Researcher: The target is GMP synthase subunit A from Ignicoccus hospitalis: MVKVLVVAFGGQYNHLIKRSIERIGHEAALRPYNLPPPDEGEFDCVVFGGGPLTMPKDFDKVKGLEAYLRWKKPLLGICLGHQVLALLNGGEVGPSPKPEYGDVTIFVDDEDDILRGLAPSFRAWESHNEEVLREPPNSKVIAHSENTRVQALKYYNGPYYGVQFHPEVQHTEKGSLVFQNFVELCKR

The starting nanobody, numbered sequentially along its chain, is: QVQLQESGGGLVQPGGSLRLSCAASGFNLVIYRMSWVRQAPGEGREWVSDITGVFANMFYADSVKGRFTIARDNVKNTLYLLMDSLKSDDTAVYYCARRTTVRRGFEPTDEYHWGQGTQVTVSS

Folding the sequences together gives this model.
């Protein structure tokens, strides 16, 4: 039984992240992003969810989330959470030249643990005006779309991953596989 | 609108000290790479020092190491260059710059926003 902390930024899909983890047989708890982290011993993994904040403009509101990186536990950033994770690790975030909304084809560049079973491509739900423009040092771009270079990141400085798309919504093809792959990392 | 305004330059004797300021507006400087660059009369621009965004790693040109210190005040949104042991060779216009990653095609590129500069003159 894996226990996952979902850090919620007030987006419309954070309850779907919790439900996606519960549907695959694991526990999830939501915690507002602006509260101090709970005791790290209570949780095996962390997810940073989506929300209405704009990166990098609102970074001052989320810079305290660096504390979760000190847990050294697997961490998945989704949409806004992906962008926050990139900023915390030295990447650069800014406006997309071609924002994505709705159904988008994601091309898998490296079938890694998080994207296992999704190559060569899949359809995913997107809702973003910003993107990771330059990946952090010690990271690898593992997926892209026609209009967005960085759709997914693997980090080497910690067990961290980010995805710009929403695996938690039903429009994302095989989105539950992303969560299954992620929780397997949490069982260590 | 992104704006950078330098101040604190002036005339100083060799061995003296100055503190340059760069007031930033229209953005939060803590998340961007910020630079000091100088241009002596009749020469091209010479990189002096960088401070990186969130992690605040600091880098210096060999010509200024041990004499100059880059710093920032995140509350005042202001970048500083503390200059000690000034030499005549340090005479230049000093510019503050923000380096921003942008994407217009598939690959990212850098875009620079420059201040107007402040004159530093080190004269015997």
């Amino acid at each position: 039984m894996v226990k996952v902390l979902v850090v919620a930024f007030g987006g419309q899909y954070n309850h779907l992240i919790k439900r996606s983890i519960e549907r695959i047989g694991h526990e999830a708890a939501l915690r507002p992003y602006n509260l101090p982290p709970p005791d790290e011993g209570e949780f095996d993994c962390v997810v940073f969810g989506g929300g209405p904040l704009t990166m990098p403009k609102d970074f001052d509101k989320v810079k305290g989330l660096e504390a979760y990186l000190r847990w050294k536990k697997p961490l998945l950033g989704i949409c806004l959470g992906h962008q926050v994770l990139a900023l915390l690790n030295g990447g650069e975030v800014g406006p997309s030249p071609k924002p994505e909304y709705g159904d988008v084809t994601i091309f898998v560049d490296d079938e890694d643990d998080i994207l296992r079973g999704l190559a060569p491509s899949f359809r995913a739900w997107e809702s973003h005006n910003e993107e990771v423009l330059r990946e952090p040092p010690n990271s690898k771009v593992i997926a892209h779309s026609e209009n967005t270079r960085v759709q997914a990141l693997k980090y080497y400085n910690g067990p961290y991953y980010g995805v710009q798309f929403h695996p938690e919504v039903q429009h994302t093809e095989k989105g539950s596989l992303v969560f299954q792959n992620f929780v397997e990392l949490c069982k260590r | 609108q992104v704006q950078l305004q330098e101040s604190g330059g002036g005339l100083v004797q060799p061995g003296g000290s100055l503190r340059l300021s760069c007031a930033a507006s229209g953005f939060n400087l803590v998340i961007y790479r910020m630079s000091w660059v100088r241009q002596a009369p009749g020469e091209g621009r010479e990189w002096v020092s960088d401070i990186t965004g969130v992690f605040a790693n600091m880098f210096y040109a060999d010509s200024v190491k041990g004499r100059f210190t880059i710093a920032r005040d995140n509350v005042k949104n202001t970048l500083y260059l503390l200059m000690d042991s000034l030499k005549s060779d340090d005479t230049a216009v000093y510019y503050c710059a923000r380096r921003t990653t942008v994407r217009r095609g598939f690959e990212p590129t850098d875009e620079y926003h420059w201040g107007q500069g402040t004159q530093v003159t080190v004269s015997s």

Where does it sit?

Modeller: All structures and outcomes here are computed, not measured. The binder's CDR1 and CDR2 meet a largely hydrophobic patch around target Pro56, Phe59 and Leu88. CDR3 covers a charged surface including target Glu92, Glu131, Arg134 and Arg149.

Researcher: Does T52R/F106Y/P108L improve binding?

Modeller: Yes, a large predicted improvement, making this design the baseline. In CDR3, Tyr106 keeps phenylalanine's packing against target His144 and Arg149, and its hydroxyl allows a hydrogen bond to the Ser145 backbone. Binder Leu108, like proline, lies against target Arg134 and Arg149, while CDR2's Arg52 only grazes the surface. No replacement can be credited alone.

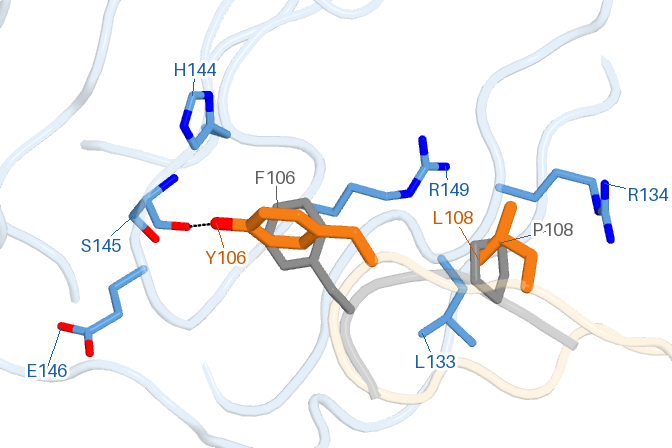
F106Y/P108L near target Arg134, His144, Ser145 and Arg149, with old side chains gray, new ones orange and target residues blue. Throughout, dashed lines are the polar contacts of just the one model drawn; the text counts only contacts that most of the models share.

Researcher: How does I31V/F55L/T100V rank against that baseline?

Modeller: Above it in predicted binding, so it becomes the baseline. CDR1's Val31 retains isoleucine's contacts with target Pro56, Phe59 and Leu87 using less bulk. CDR2's position 55 moves from target Leu69 to Asn89 and Gly90, while CDR3's position 100 still just brushes target Glu92. Smaller hydrophobic residues may fit the patch better.

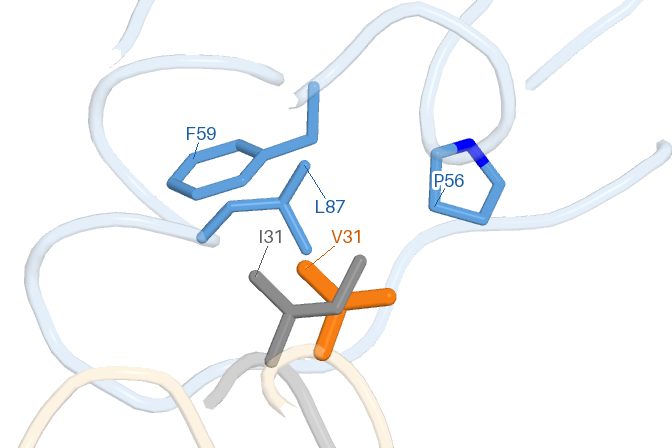
I31V beside target Pro56, Phe59 and Leu87.

Researcher: Does V30F/V31R/D110W reduce affinity?

Modeller: Yes, predicted affinity falls sharply, and no reliable pose emerges. Plausibly, CDR1 brings bulk and charge to the hydrophobic patch around target Phe59, while CDR3 forfeits Asp110's salt bridge with target Arg134.

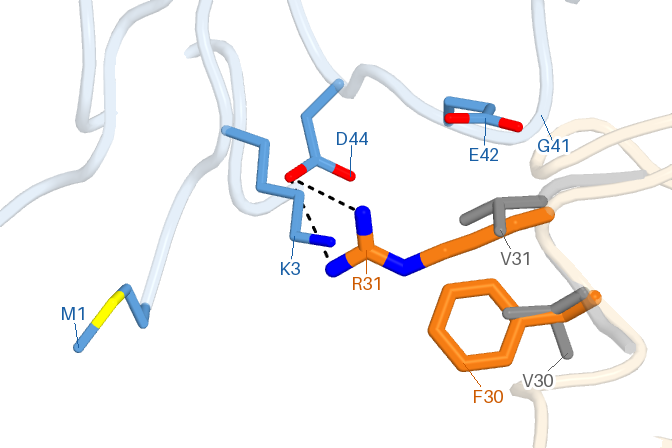
V30F/V31R with target Met1, Lys3, Glu42 and Asp44, the old binder laid onto the new pose.

Researcher: With only V54F/L55A/V100T changed, would binding stay the same?

Modeller: No, it is predicted to drop greatly, leaving the placement uncertain. In CDR2, phenylalanine may crowd Val54's spot against target Phe59 and Leu87, and alanine may fall short of target Asn89 and Gly90.

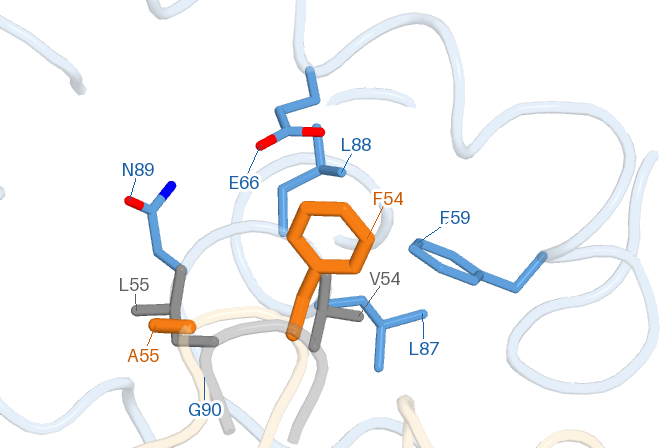
V54F/L55A near target Phe59, Leu87, Asn89 and Gly90.

Researcher: Is R103F an improvement?

Modeller: No, a large predicted regression, without a dependable pose. CDR3's Arg103 rests on target Pro97, forms a salt bridge with Glu131 and hydrogen bonds to the Asn147 backbone. Phenylalanine can make neither polar interaction, suggesting that these anchor the loop.

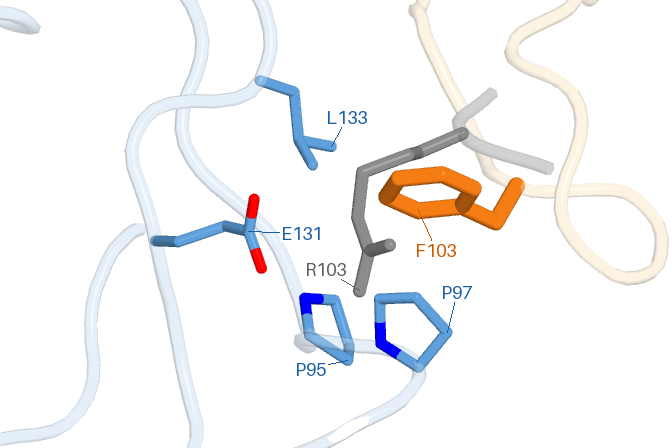
R103F with target Pro97, Glu131 and Leu133, the old binder laid onto the new pose.

Researcher: Where does V54I rank?

Modeller: Below the baseline in predicted binding. Binder Ile54 keeps target Phe59 but trades Leu87 for Leu88, and binder Leu55 leaves target Asn89 and Gly90. One extra carbon apparently unsettles the neighbouring packing.

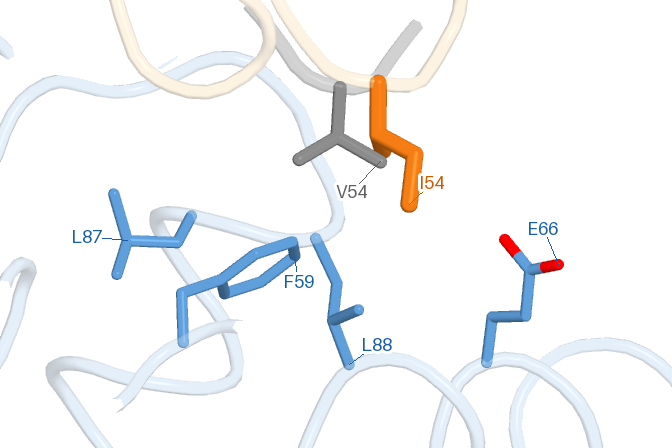
V54I among target Phe59, Glu66, Leu87 and Leu88.

Researcher: Does V31I lower affinity?

Modeller: Yes, modelled affinity falls greatly. Binder Ile31 holds target Phe59 but loses Pro56 and Leu87, and CDR2's packing loosens. Isoleucine reaches all these residues in an earlier baseline, so its cost probably depends on the accompanying replacements.

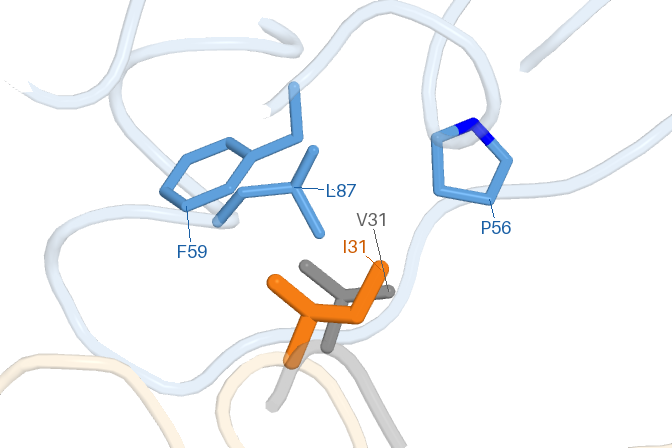
V31I beside target Pro56, Phe59 and Leu87.

Researcher: Would V31Y/T101Y/L108Y leave binding unchanged?

Modeller: No, predicted binding is far weaker, with no trustworthy pose. CDR3's Thr101 hydrogen bonds to target Glu92 and Arg134, a geometry tyrosine is unlikely to reproduce. The other rings may overfill the spaces binder Val31 and Leu108 occupy, but the effects cannot be separated.

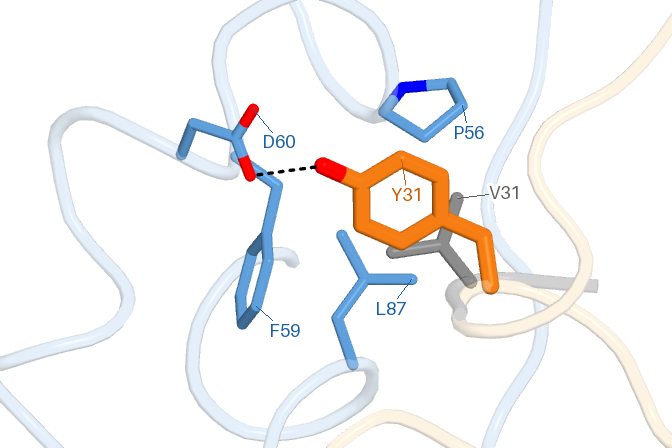
V31Y near target Pro56, Phe59, Asp60 and Leu87.

Researcher: Does N28T/V54F/Y106R bind better?

Modeller: No, it is a predicted regression. CDR1's Thr28 preserves asparagine's hydrogen bond to target Asp60. Binder Phe54 trades target Leu87 for Glu66 and Leu88, and binder Val31 loses some packing. Binder Arg106 keeps none of tyrosine's contacts, perhaps repelled by target Arg149.

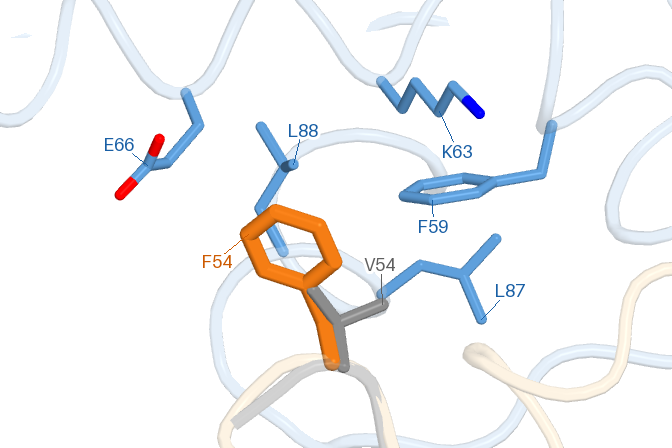
V54F among target Phe59, Glu66, Leu87 and Leu88.

Researcher: How does R33W/R99L/L108Q compare with the baseline?

Modeller: Far below it in the predictions. CDR1 loses Arg33's salt bridge to target Glu92, and CDR3's Leu99, close by, has no charge to offer instead. Binder Gln108 exchanges leucine's packing for hydrogen bonds to target Arg149 and the Leu133 backbone, while binder Tyr106 shifts to target Glu146. Lost charge pairing, lost packing or both could be responsible.

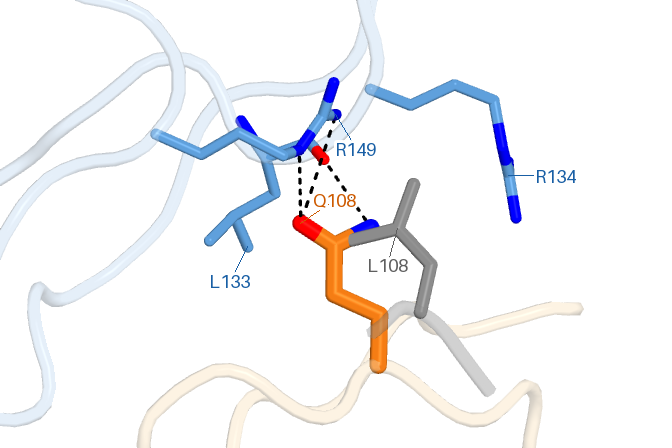
L108Q beside target Leu133, Arg134 and Arg149.

Researcher: Does N57L cost affinity?

Modeller: Yes, predicted affinity slips slightly. In CDR2, leucine settles against target Pro137, which asparagine only skims. However, binder Val54 loses target Leu87 and binder Leu55 loses target Gly90, possibly outweighing that gain.

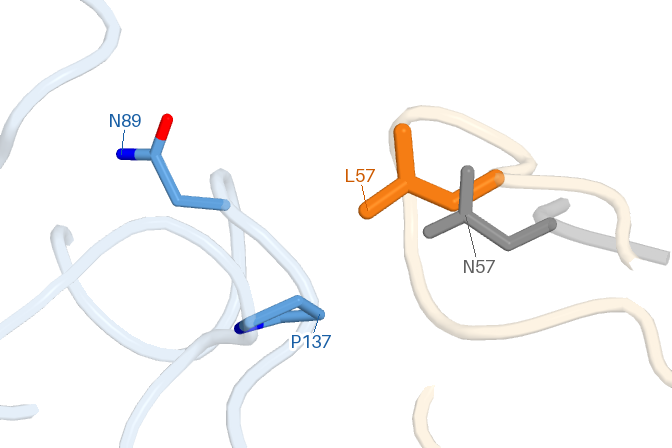
N57L near target Asn89 and Pro137.

Researcher: Would binding hold steady with R52V/V54F/Y106R?

Modeller: No, a large decrease is predicted. Binder position 52 has no stable contact either way. Binder Phe54 again misses target Leu87, and binder Arg106 disengages. Target Glu92 also loses its salt bridge with binder Arg33 and its hydrogen bond with the binder's Thr101 backbone, suggesting that the disturbance spreads.

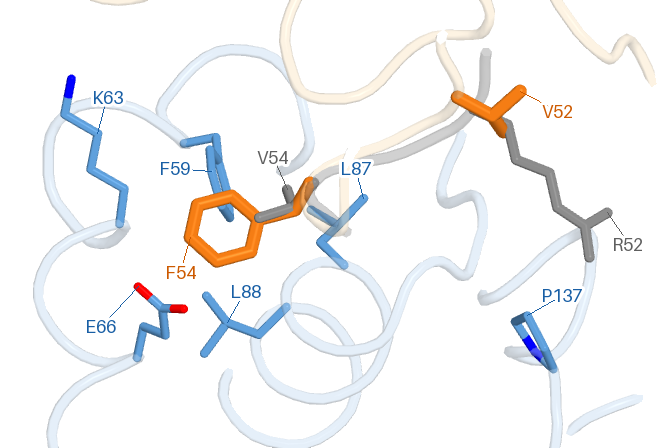
R52V/V54F with target Phe59, Glu66, Leu88 and Pro137.

Researcher: Does V30I/R99H/L108S improve on the baseline?

Modeller: No, this design is predicted to be far worse and cannot be placed reliably. Binder Val30 and Arg99 hardly reach the target in the baseline. Losing binder Leu108's packing on target Arg134 and Arg149 is therefore a plausible cause, though not an isolated one.

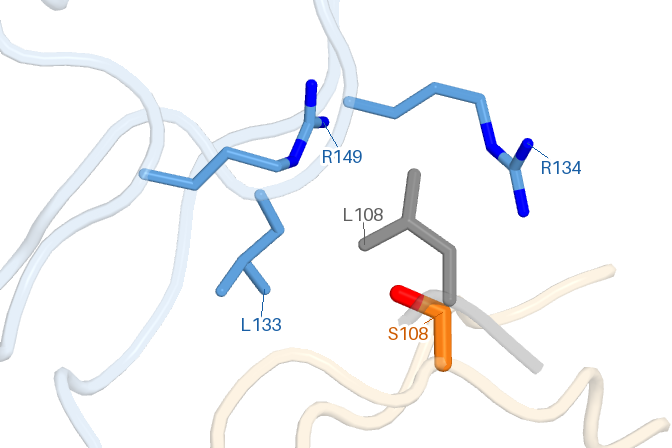
L108S beside target Leu133, Arg134 and Arg149.

Researcher: How should R52V/L108P/D110P be ranked?

Modeller: Below the baseline in predicted binding. Binder position 52 remains disengaged, Pro108 gives up most of leucine's packing, and Pro110 loses aspartate's salt bridge to target Arg134. Binder Arg33 also parts from target Glu92. The prolines may constrain CDR3 unfavorably.

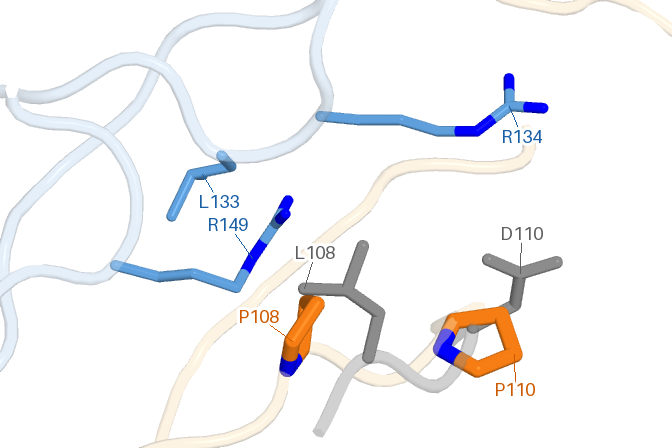
L108P/D110P near target Leu133, Arg134 and Arg149.

Researcher: Does R33Q weaken affinity?

Modeller: No, predicted affinity seems steady, and the baseline stays. Binder Gln33 drops arginine's contacts with target Glu92 and Arg134. Binder Arg99 takes over both the salt bridge and the proximity to like charge, which probably explains the even result.

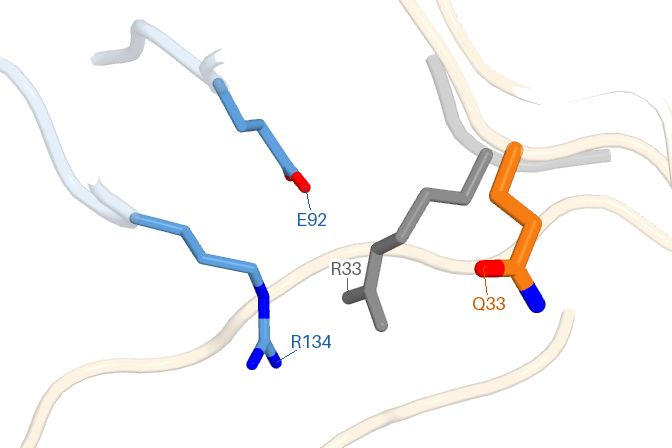
R33Q with target Glu92 and Arg134.

Researcher: If R33W were the only difference, would binding remain the same?

Modeller: No, it is predicted to increase slightly, and this becomes the baseline. Binder Arg99 again takes over Arg33's bridge to target Glu92. Binder Trp33 makes no lasting target contact, so the contacts do not explain the gain. The result suggests that R33W/R99L/L108Q suffers from its other replacements or from the combination.

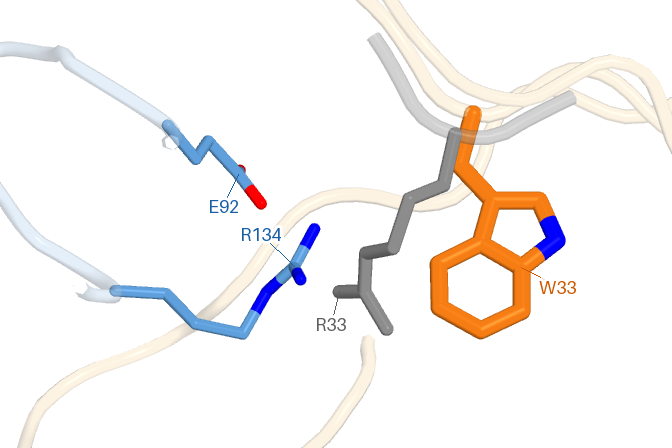
R33W with target Glu92 and Arg134.

Researcher: Which design is best overall?

Modeller: That one, carrying I31V/R33W/T52R/F55L/T100V/F106Y/P108L. Its interface is confidently modelled, and its predicted binding is far better than the start's: QVQLQESGGGLVQPGGSLRLSCAASGFNLVVYWMSWVRQAPGEGREWVSDIRGVLANMFYADSVKGRFTIARDNVKNTLYLLMDSLKSDDTAVYYCARRVTVRRGYELTDEYHWGQGTQVTVSS

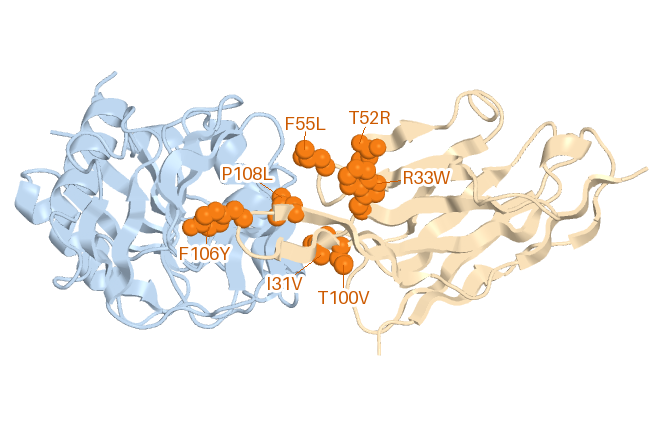
The whole final complex, target pale blue and binder pale orange, with side chains that differ from the start as orange spheres.

Researcher: What does this target want from a binder?

Modeller: On the patch around target Phe59 and Leu87, the predictions favor compact hydrophobic side chains: binder Val31 and Val54, with Leu55 alongside. At its edge, binder Asn28 supplies a hydrogen bond to target Asp60.

On the charged surface, they favor binder Arg103 pairing with target Glu131, binder Thr101 hydrogen bonding to target Glu92 and Arg134, and an arginine at binder position 33 or 99 to meet that same glutamate. Binder Tyr106 provides a ring against target His144 and a hydroxyl toward target Ser145. Binder Leu108 lies against target Arg134 and Arg149, whose long carbon chains can support hydrophobic packing.

The predictions argue against enlarging binder positions 31 or 54 and against trading Arg103 for a hydrophobic ring. Less certainly, since those replacements come in groups, they disfavor positive charge at binder position 106 and small or polar residues at 108.